The target is a RusA family crossover junction endodeoxyribonuclease from Micrococcaceae: MRDLTFFVPGKAAAQGSKKHVGRGVMVEMSKDLPAWRAAVARAARDAYTGDHAIDAPVSVALTVYIQKPKTTKFRHYPAGPPDADKLQRGCGDALTASGVIRDDARIVHWDAWKRWATDDTPPGALITITTLEEA

The starting binder is a nanobody, numbered sequentially along its chain: QVQLVESGGRLVQTGGSLRLSCAASGDTSSINLMGWFRQAPGKEREFVAAIFTRSGSAYYADSVAGRFTISRDNAKNTVALQMNSLKPEDTAIYYCAAFVAGYLGKPSNYWGQGTQVTVSS

Predicted complex (target, then binder):
Amino acid sequence: MRDLTFFVPGKAAAQGSKKHVGRGVMVEMSKDLPAWRAAVARAARDAYTGDHAIDAPVSVALTVYIQKPKTTKFRHYPAGPPDADKLQRGCGDALTASGVIRDDARIVHWDAWKRWATDDTPPGALITITTLEEA
Amino acid sequence: QVQLVESGGRLVQTGGSLRLSCAASGDTSSINLMGWFRQAPGKEREFVAAIFTRSGSAYYADSVAGRFTISRDNAKNTVALQMNSLKPEDTAIYYCAAFVAGYLGKPSNYWGQGTQVTVSS
Repeated sequence: MRDLTFFVPGKAAAQGSKKHVGRGVMVEMSKDLPAWRAAVARAARDAYTGDHAIDAPVSVALTVYIQKPKTTKFRHYPAGPPDADKLQRGCGDALTASGVIRDDARIVHWDAWKRWATDDTPPGALITITTLEEA
Repeated sequence: QVQLVESGGRLVQTGGSLRLSCAASGDTSSINLMGWFRQAPGKEREFVAAIFTRSGSAYYADSVAGRFTISRDNAKNTVALQMNSLKPEDTAIYYCAAFVAGYLGKPSNYWGQGTQVTVSS
């Protein structure tokens, strides 16, 4: 069993929120989504040293650190947007697009958290990919 | 075991430009990302920009996109942040950061001591 762990700094953005702005154009509710997804894919590709996509069952641990707003009723956990399940979807799509995993169907287990960022755990995502079986 | 040293922070006028530099030393071969964060008084630390050390691809926070450019000098293990069209809200301590990916362990994040940028009206 092998773990690959990397951090992607930035403001995590969730897929699934879009706004129609005319002329058939759809705009993500989060302006950061294209940059964020590309950053995750690039970080995964740069961290992975294998010649071929992982084509075996994997477990993915994802912790998203969110910058705490000045005011929030959620003192201890970021229980507002973005949604954790949408962050997982975006992460799986990015890992597949990066060529690190063959298909996000290979992800048989998710361990996903949203947490407030701190000085020691800045805004971004900590991602661990664990291969559960040798291919 | 990575040491980061920022330089270049100073007082500038609104609309001015400034270039920050960050030199990495030590065990730098495993750094996959370098970037800049900033922290204004009374605010939480926020992401500014990052650059991938292998590809040279860069990405930016919305608040600085189009005004700031991050670049990298492979020969010197340095990262620079060119800041143009500066505004008073860009006033902050700017921290250089380096991120190391790893097998069999936690990734490591390294931080510089920070460099003060002040943008006056």

The site centres on target P9 and the strand leading to it, T5 to F7. It is flanked by a target helix carrying A39, R42, A43 and D46, and by a target loop running from D119 to P123. The nanobody's CDR2 faces the helix, CDR3 follows the strand, and framework aromatics reach the prolines. Nothing here is measured: the structures and all changes in binding are a model's predictions. Each round modifies the template, the best design so far.

The first round makes F52→Y in CDR2, where the phenylalanine lies against target A39, R42 and A43. Predicted affinity falls sharply, and the model cannot place the binder reliably. Only a hydroxyl is added, so the helix face may lack room for it or a partner to offset its burial.

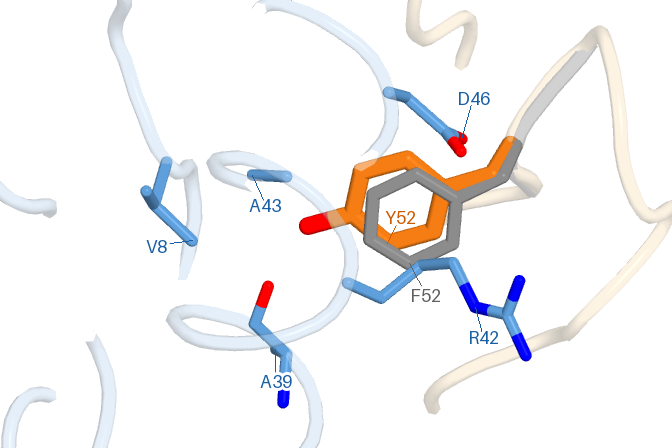
F52→Y laid onto the template's pose near target A39, R42 and A43, with the old side chain gray, the new one orange and target residues blue. In every panel, a dashed line is a polar contact in that particular model; the text goes by what most predictions agree on, which may be fewer bonds.

Next comes Y103→P in CDR3. The tyrosine touches target L4 and T49, hydrogen bonding to the latter's backbone and side chain. The substitution is predicted to weaken binding greatly, and no dependable pose emerges. Proline cannot supply those bonds and may also distort the loop.

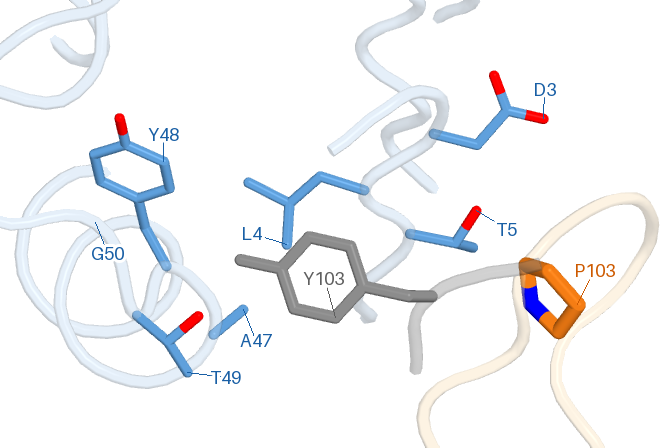
Y103→P beside target L4, T5 and T49.

P107→I replaces a CDR3 proline resting on target T5 and L126. By the model, this variant is far less likely to bind. Its placement is too uncertain to interpret, though a side chain branching so near the backbone may fit poorly here.

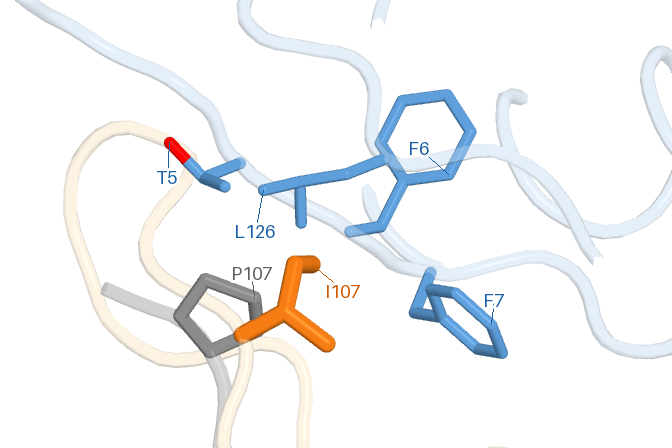
P107→I laid onto the template's pose, with target T5, F7 and L126.

In CDR1, L33→V shortens a side chain that contacts target P9. Predicted affinity rises, and this becomes the template. Valine still meets that proline, while binder F99 gains contact with target P122. The smaller residue perhaps lets its neighbours settle closer.

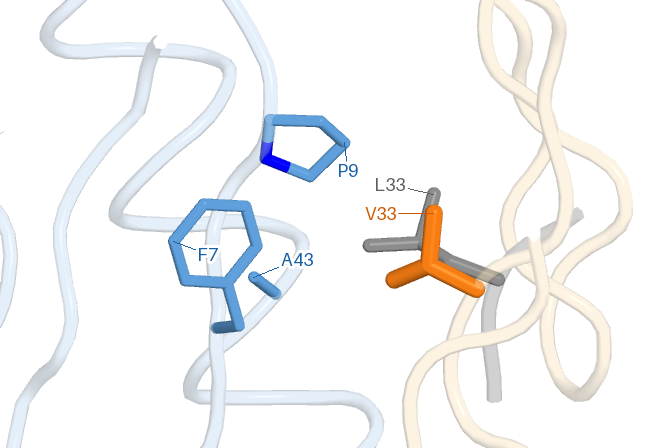
L33→V with target F7, P9 and A43.

Y59→G removes a CDR2 ring that covers target P9 and A39 and hydrogen bonds to the proline's backbone. Predicted affinity decreases steeply. Glycine only grazes target R42, and binder F99 loses target P9, suggesting that the tyrosine supports the wider cluster around it.

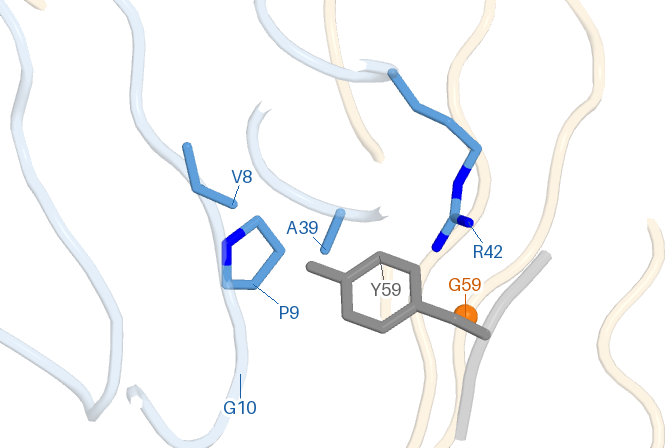
Y59→G with target P9, A39 and R42.

The next round combines T53→S, A101→I and P107→L. Binder T53 has no consistent contact, A101 touches target F6 and A47, and binder P107 meets target T5 and L126. Together they are predicted to strengthen binding, and all three enter the template. Serine brushes target D46, isoleucine lies on target T5 and F6, and leucine reaches target F7. The pose shifts, bringing framework contacts with target Q67 and K70 but breaking the backbone bond from binder G102 to target T5. Fuller hydrophobic cover of the strand is a plausible cause, though no single substitution can be credited.

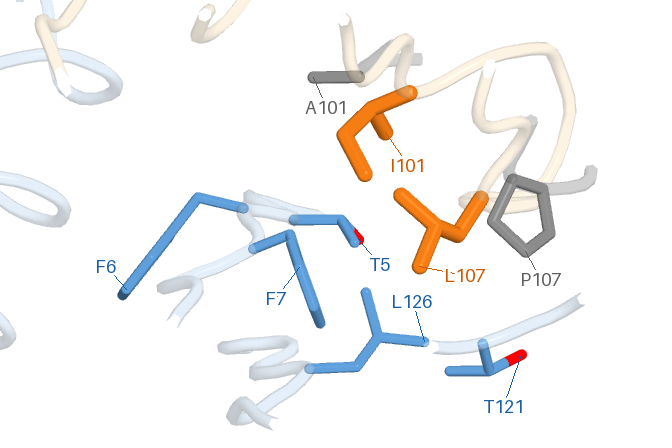
A101→I and P107→L near target T5, F6 and F7, with the old binder laid onto the new pose.

Y59→W, G105→F and N109→I also arrive together. The tyrosine holds target P9 and A39, the glycine skims target T5 and L126, and the asparagine bonds to the backbone of target D119. Predicted affinity falls a long way, so the template stands. Tryptophan keeps the tyrosine's contacts and adds target V8, phenylalanine meets target D3 and T5, and isoleucine trades the hydrogen bond for contact with target P122. These contacts do not explain so large a loss, and the blame cannot be apportioned.

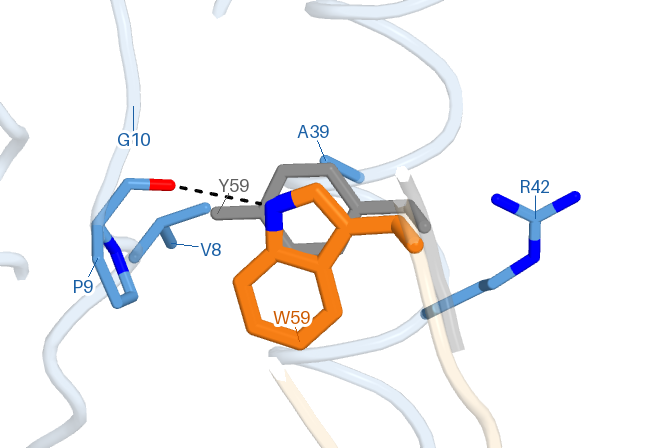
Y59→W with target V8, P9 and A39.

S53→G alters a CDR2 residue that makes only glancing contact with target D46. The model finds the variant less likely to bind. That contact is unchanged and offers no explanation; glycine may simply loosen the loop.

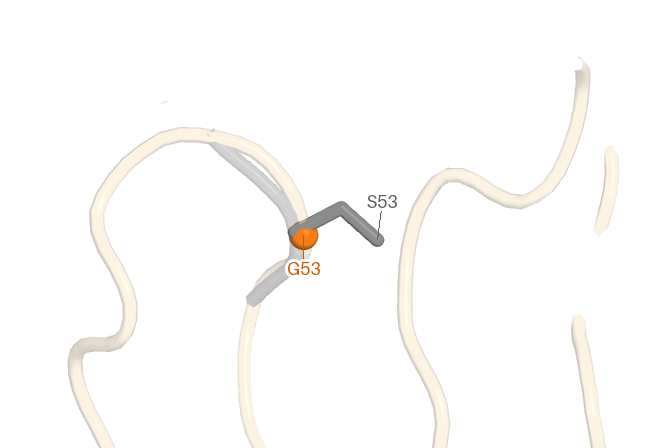
S53→G, with no target residue close enough to be drawn.

R54→H replaces an arginine that leans on target D46 and hydrogen bonds to the backbone of target R45, D46 and Y48, while its own backbone also bonds to that aspartate. Predicted affinity is essentially unchanged, and the template keeps arginine. Histidine loses the side-chain bonds but retains the packing and backbone bond with target D46, which may be what matters most here.

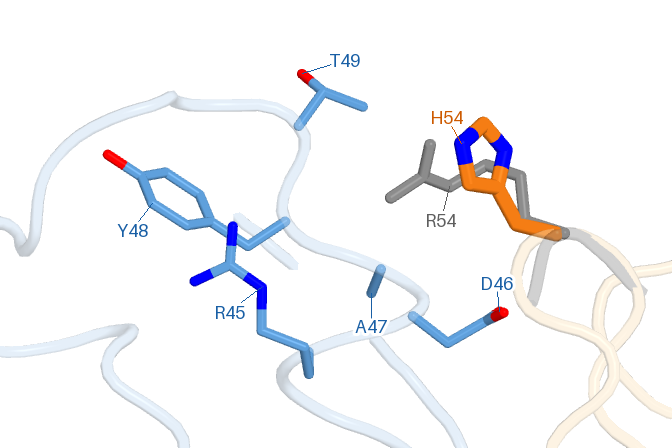
R54→H with target R45, D46 and Y48.

F52→L exchanges the CDR2 ring, now against target A43 and D46, for an aliphatic chain. A large decrease in predicted affinity follows, with no trustworthy pose. Since tyrosine also fares badly, the helix seems to need a flat, wholly nonpolar ring at this position.

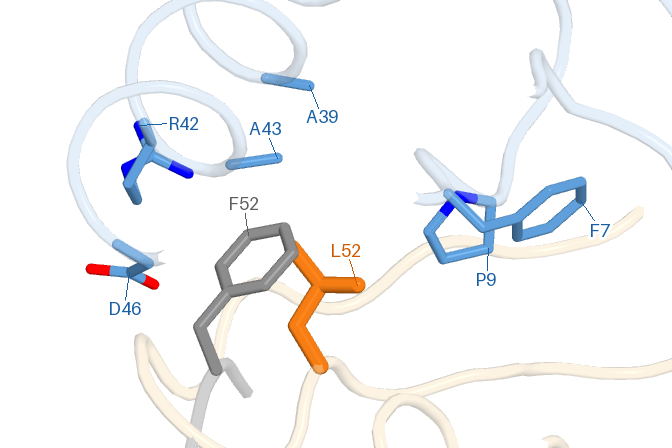
F52→L with target R42, A43 and D46.

R54→W puts a bulky indole in place of the arginine that engages target R45, D46 and Y48. This is predicted to weaken binding severely. Tryptophan touches only target T49, giving up the hold on target D46 that histidine preserves. Its bulk probably displaces the loop from the end of the helix.

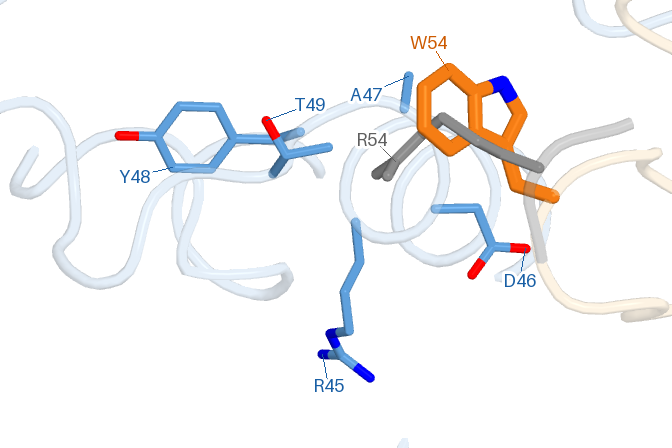
R54→W with target D46, Y48 and T49.

S55→T adds a methyl group to a CDR2 serine that sits against target D46 and bonds to it through both backbone and side chain. Predicted affinity increases, and the substitution is carried forward. Threonine keeps all these interactions, and binder R54 gains contact with target T49, although binder F37 loses target P122. The branched side chain may steady the loop around the carboxylate.

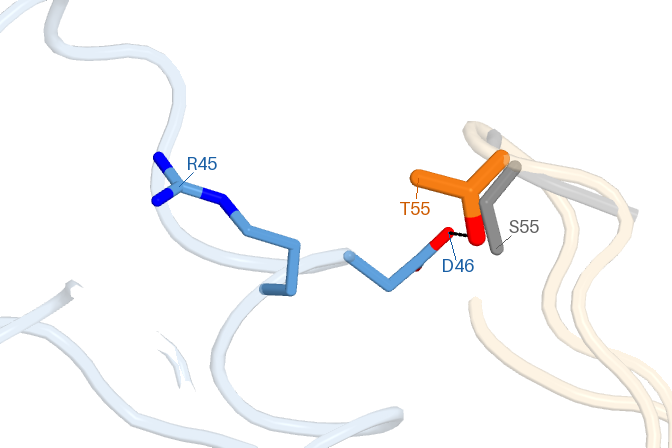
S55→T with target R45 and D46.

Y59→R replaces the tyrosine that lies over target P9 and A39 and bonds to the proline's backbone. Predicted affinity falls. Arginine bonds to the backbone of target P9 and K11 and touches target W36 and A39, but neither it nor binder F37 now rests on the proline. Extra polar contact apparently cannot replace aromatic cover.

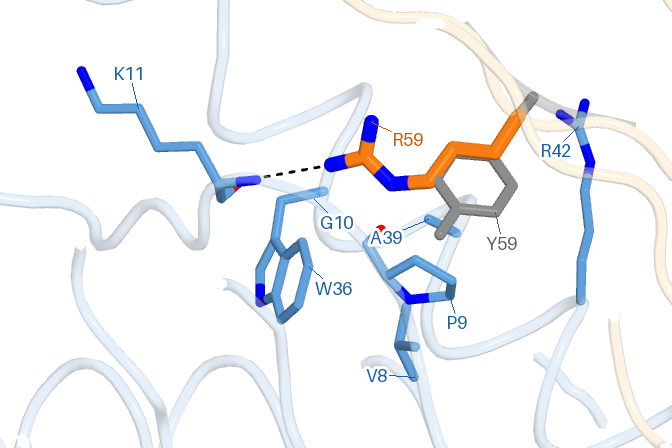
Y59→R with target P9, K11, W36 and A39.

In CDR3, N109→T changes an asparagine that now bonds to the backbone of target D120. By the model this variant is more likely to bind, and it becomes the template. Threonine keeps the bond and also nestles against target D120 and P122, while binder F37 regains target P122 and binder L107 reaches target T121. A hydroxyl paired with a methyl seems suited to this mixture of backbone and proline surface.

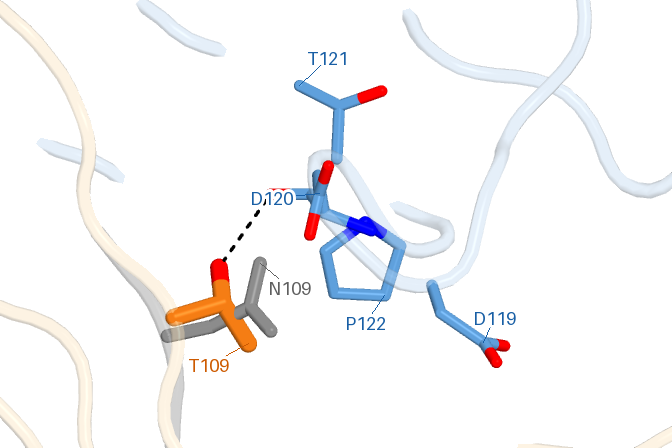
N109→T with target D120, T121 and P122.

R54→D reverses the charge of the residue contacting target R45, D46, Y48 and T49. The change is predicted to weaken binding and is not kept. Aspartate retains the backbone bond to target D46 but loses the other contacts and brings two carboxylates close together, where they probably repel.

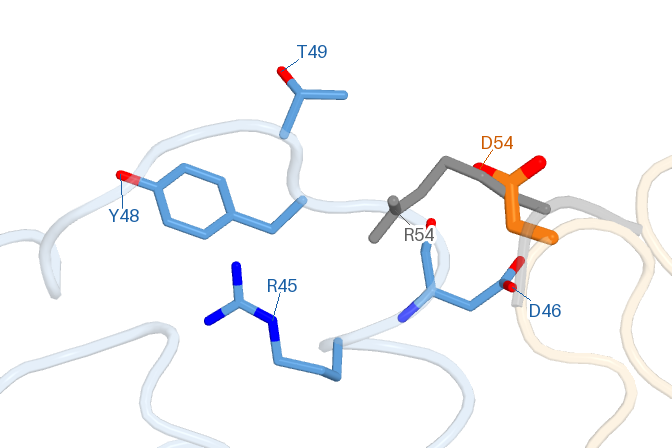
R54→D with target R45, D46 and T49.

The best design overall carries L33→V, T53→S, S55→T, A101→I, P107→L and N109→T. Its interface is confidently modelled, and its predicted affinity is far above that of the start.

Its sequence is: QVQLVESGGRLVQTGGSLRLSCAASGDTSSINVMGWFRQAPGKEREFVAAIFSRTGSAYYADSVAGRFTISRDNAKNTVALQMNSLKPEDTAIYYCAAFVIGYLGKLSTYWGQGTQVTVSS

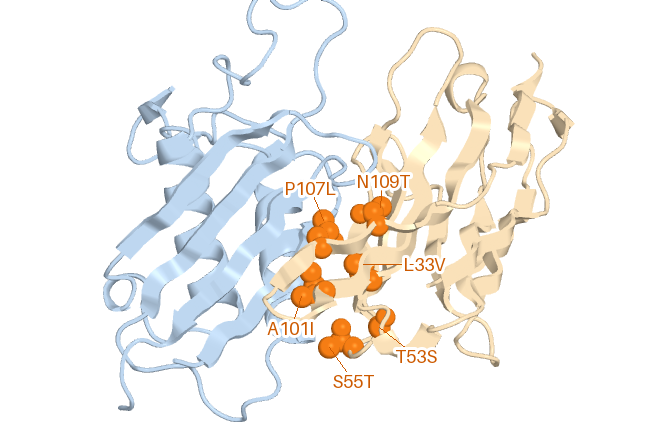
The final complex, with the target pale blue, the binder pale orange and the side chains that differ from the start as orange spheres.

The predictions favor a binder that surrounds the target's prolines with hydrophobic side chains. Binder V33, F37, F47 and F99 enclose target P9, while binder F37, F99, T109 and W111 meet target P122. Larger aliphatic residues at binder positions 101 and 107 cover the strand, though their support comes only from a combined round.

Along the target helix, the model prefers phenylalanine at binder position 52 and tyrosine at 59, with the backbone of 54 and a threonine at 55 gripping target D46. Binder position 54 accepts arginine or histidine. At both 55 and 109, predicted gains come from a compact threonine that preserves existing hydrogen bonding.

The predictions argue against tryptophan or aspartate at binder position 54, tyrosine or leucine at 52, glycine at 53, loss of the ring at 59, and isoleucine at 107. Proline at 103 is also disfavored, although it is tested only in the starting design and Y103 is not among the final contacts. Above all, they favor keeping target P9 covered and target D46 hydrogen bonded, since added contacts elsewhere do not reliably raise predicted affinity.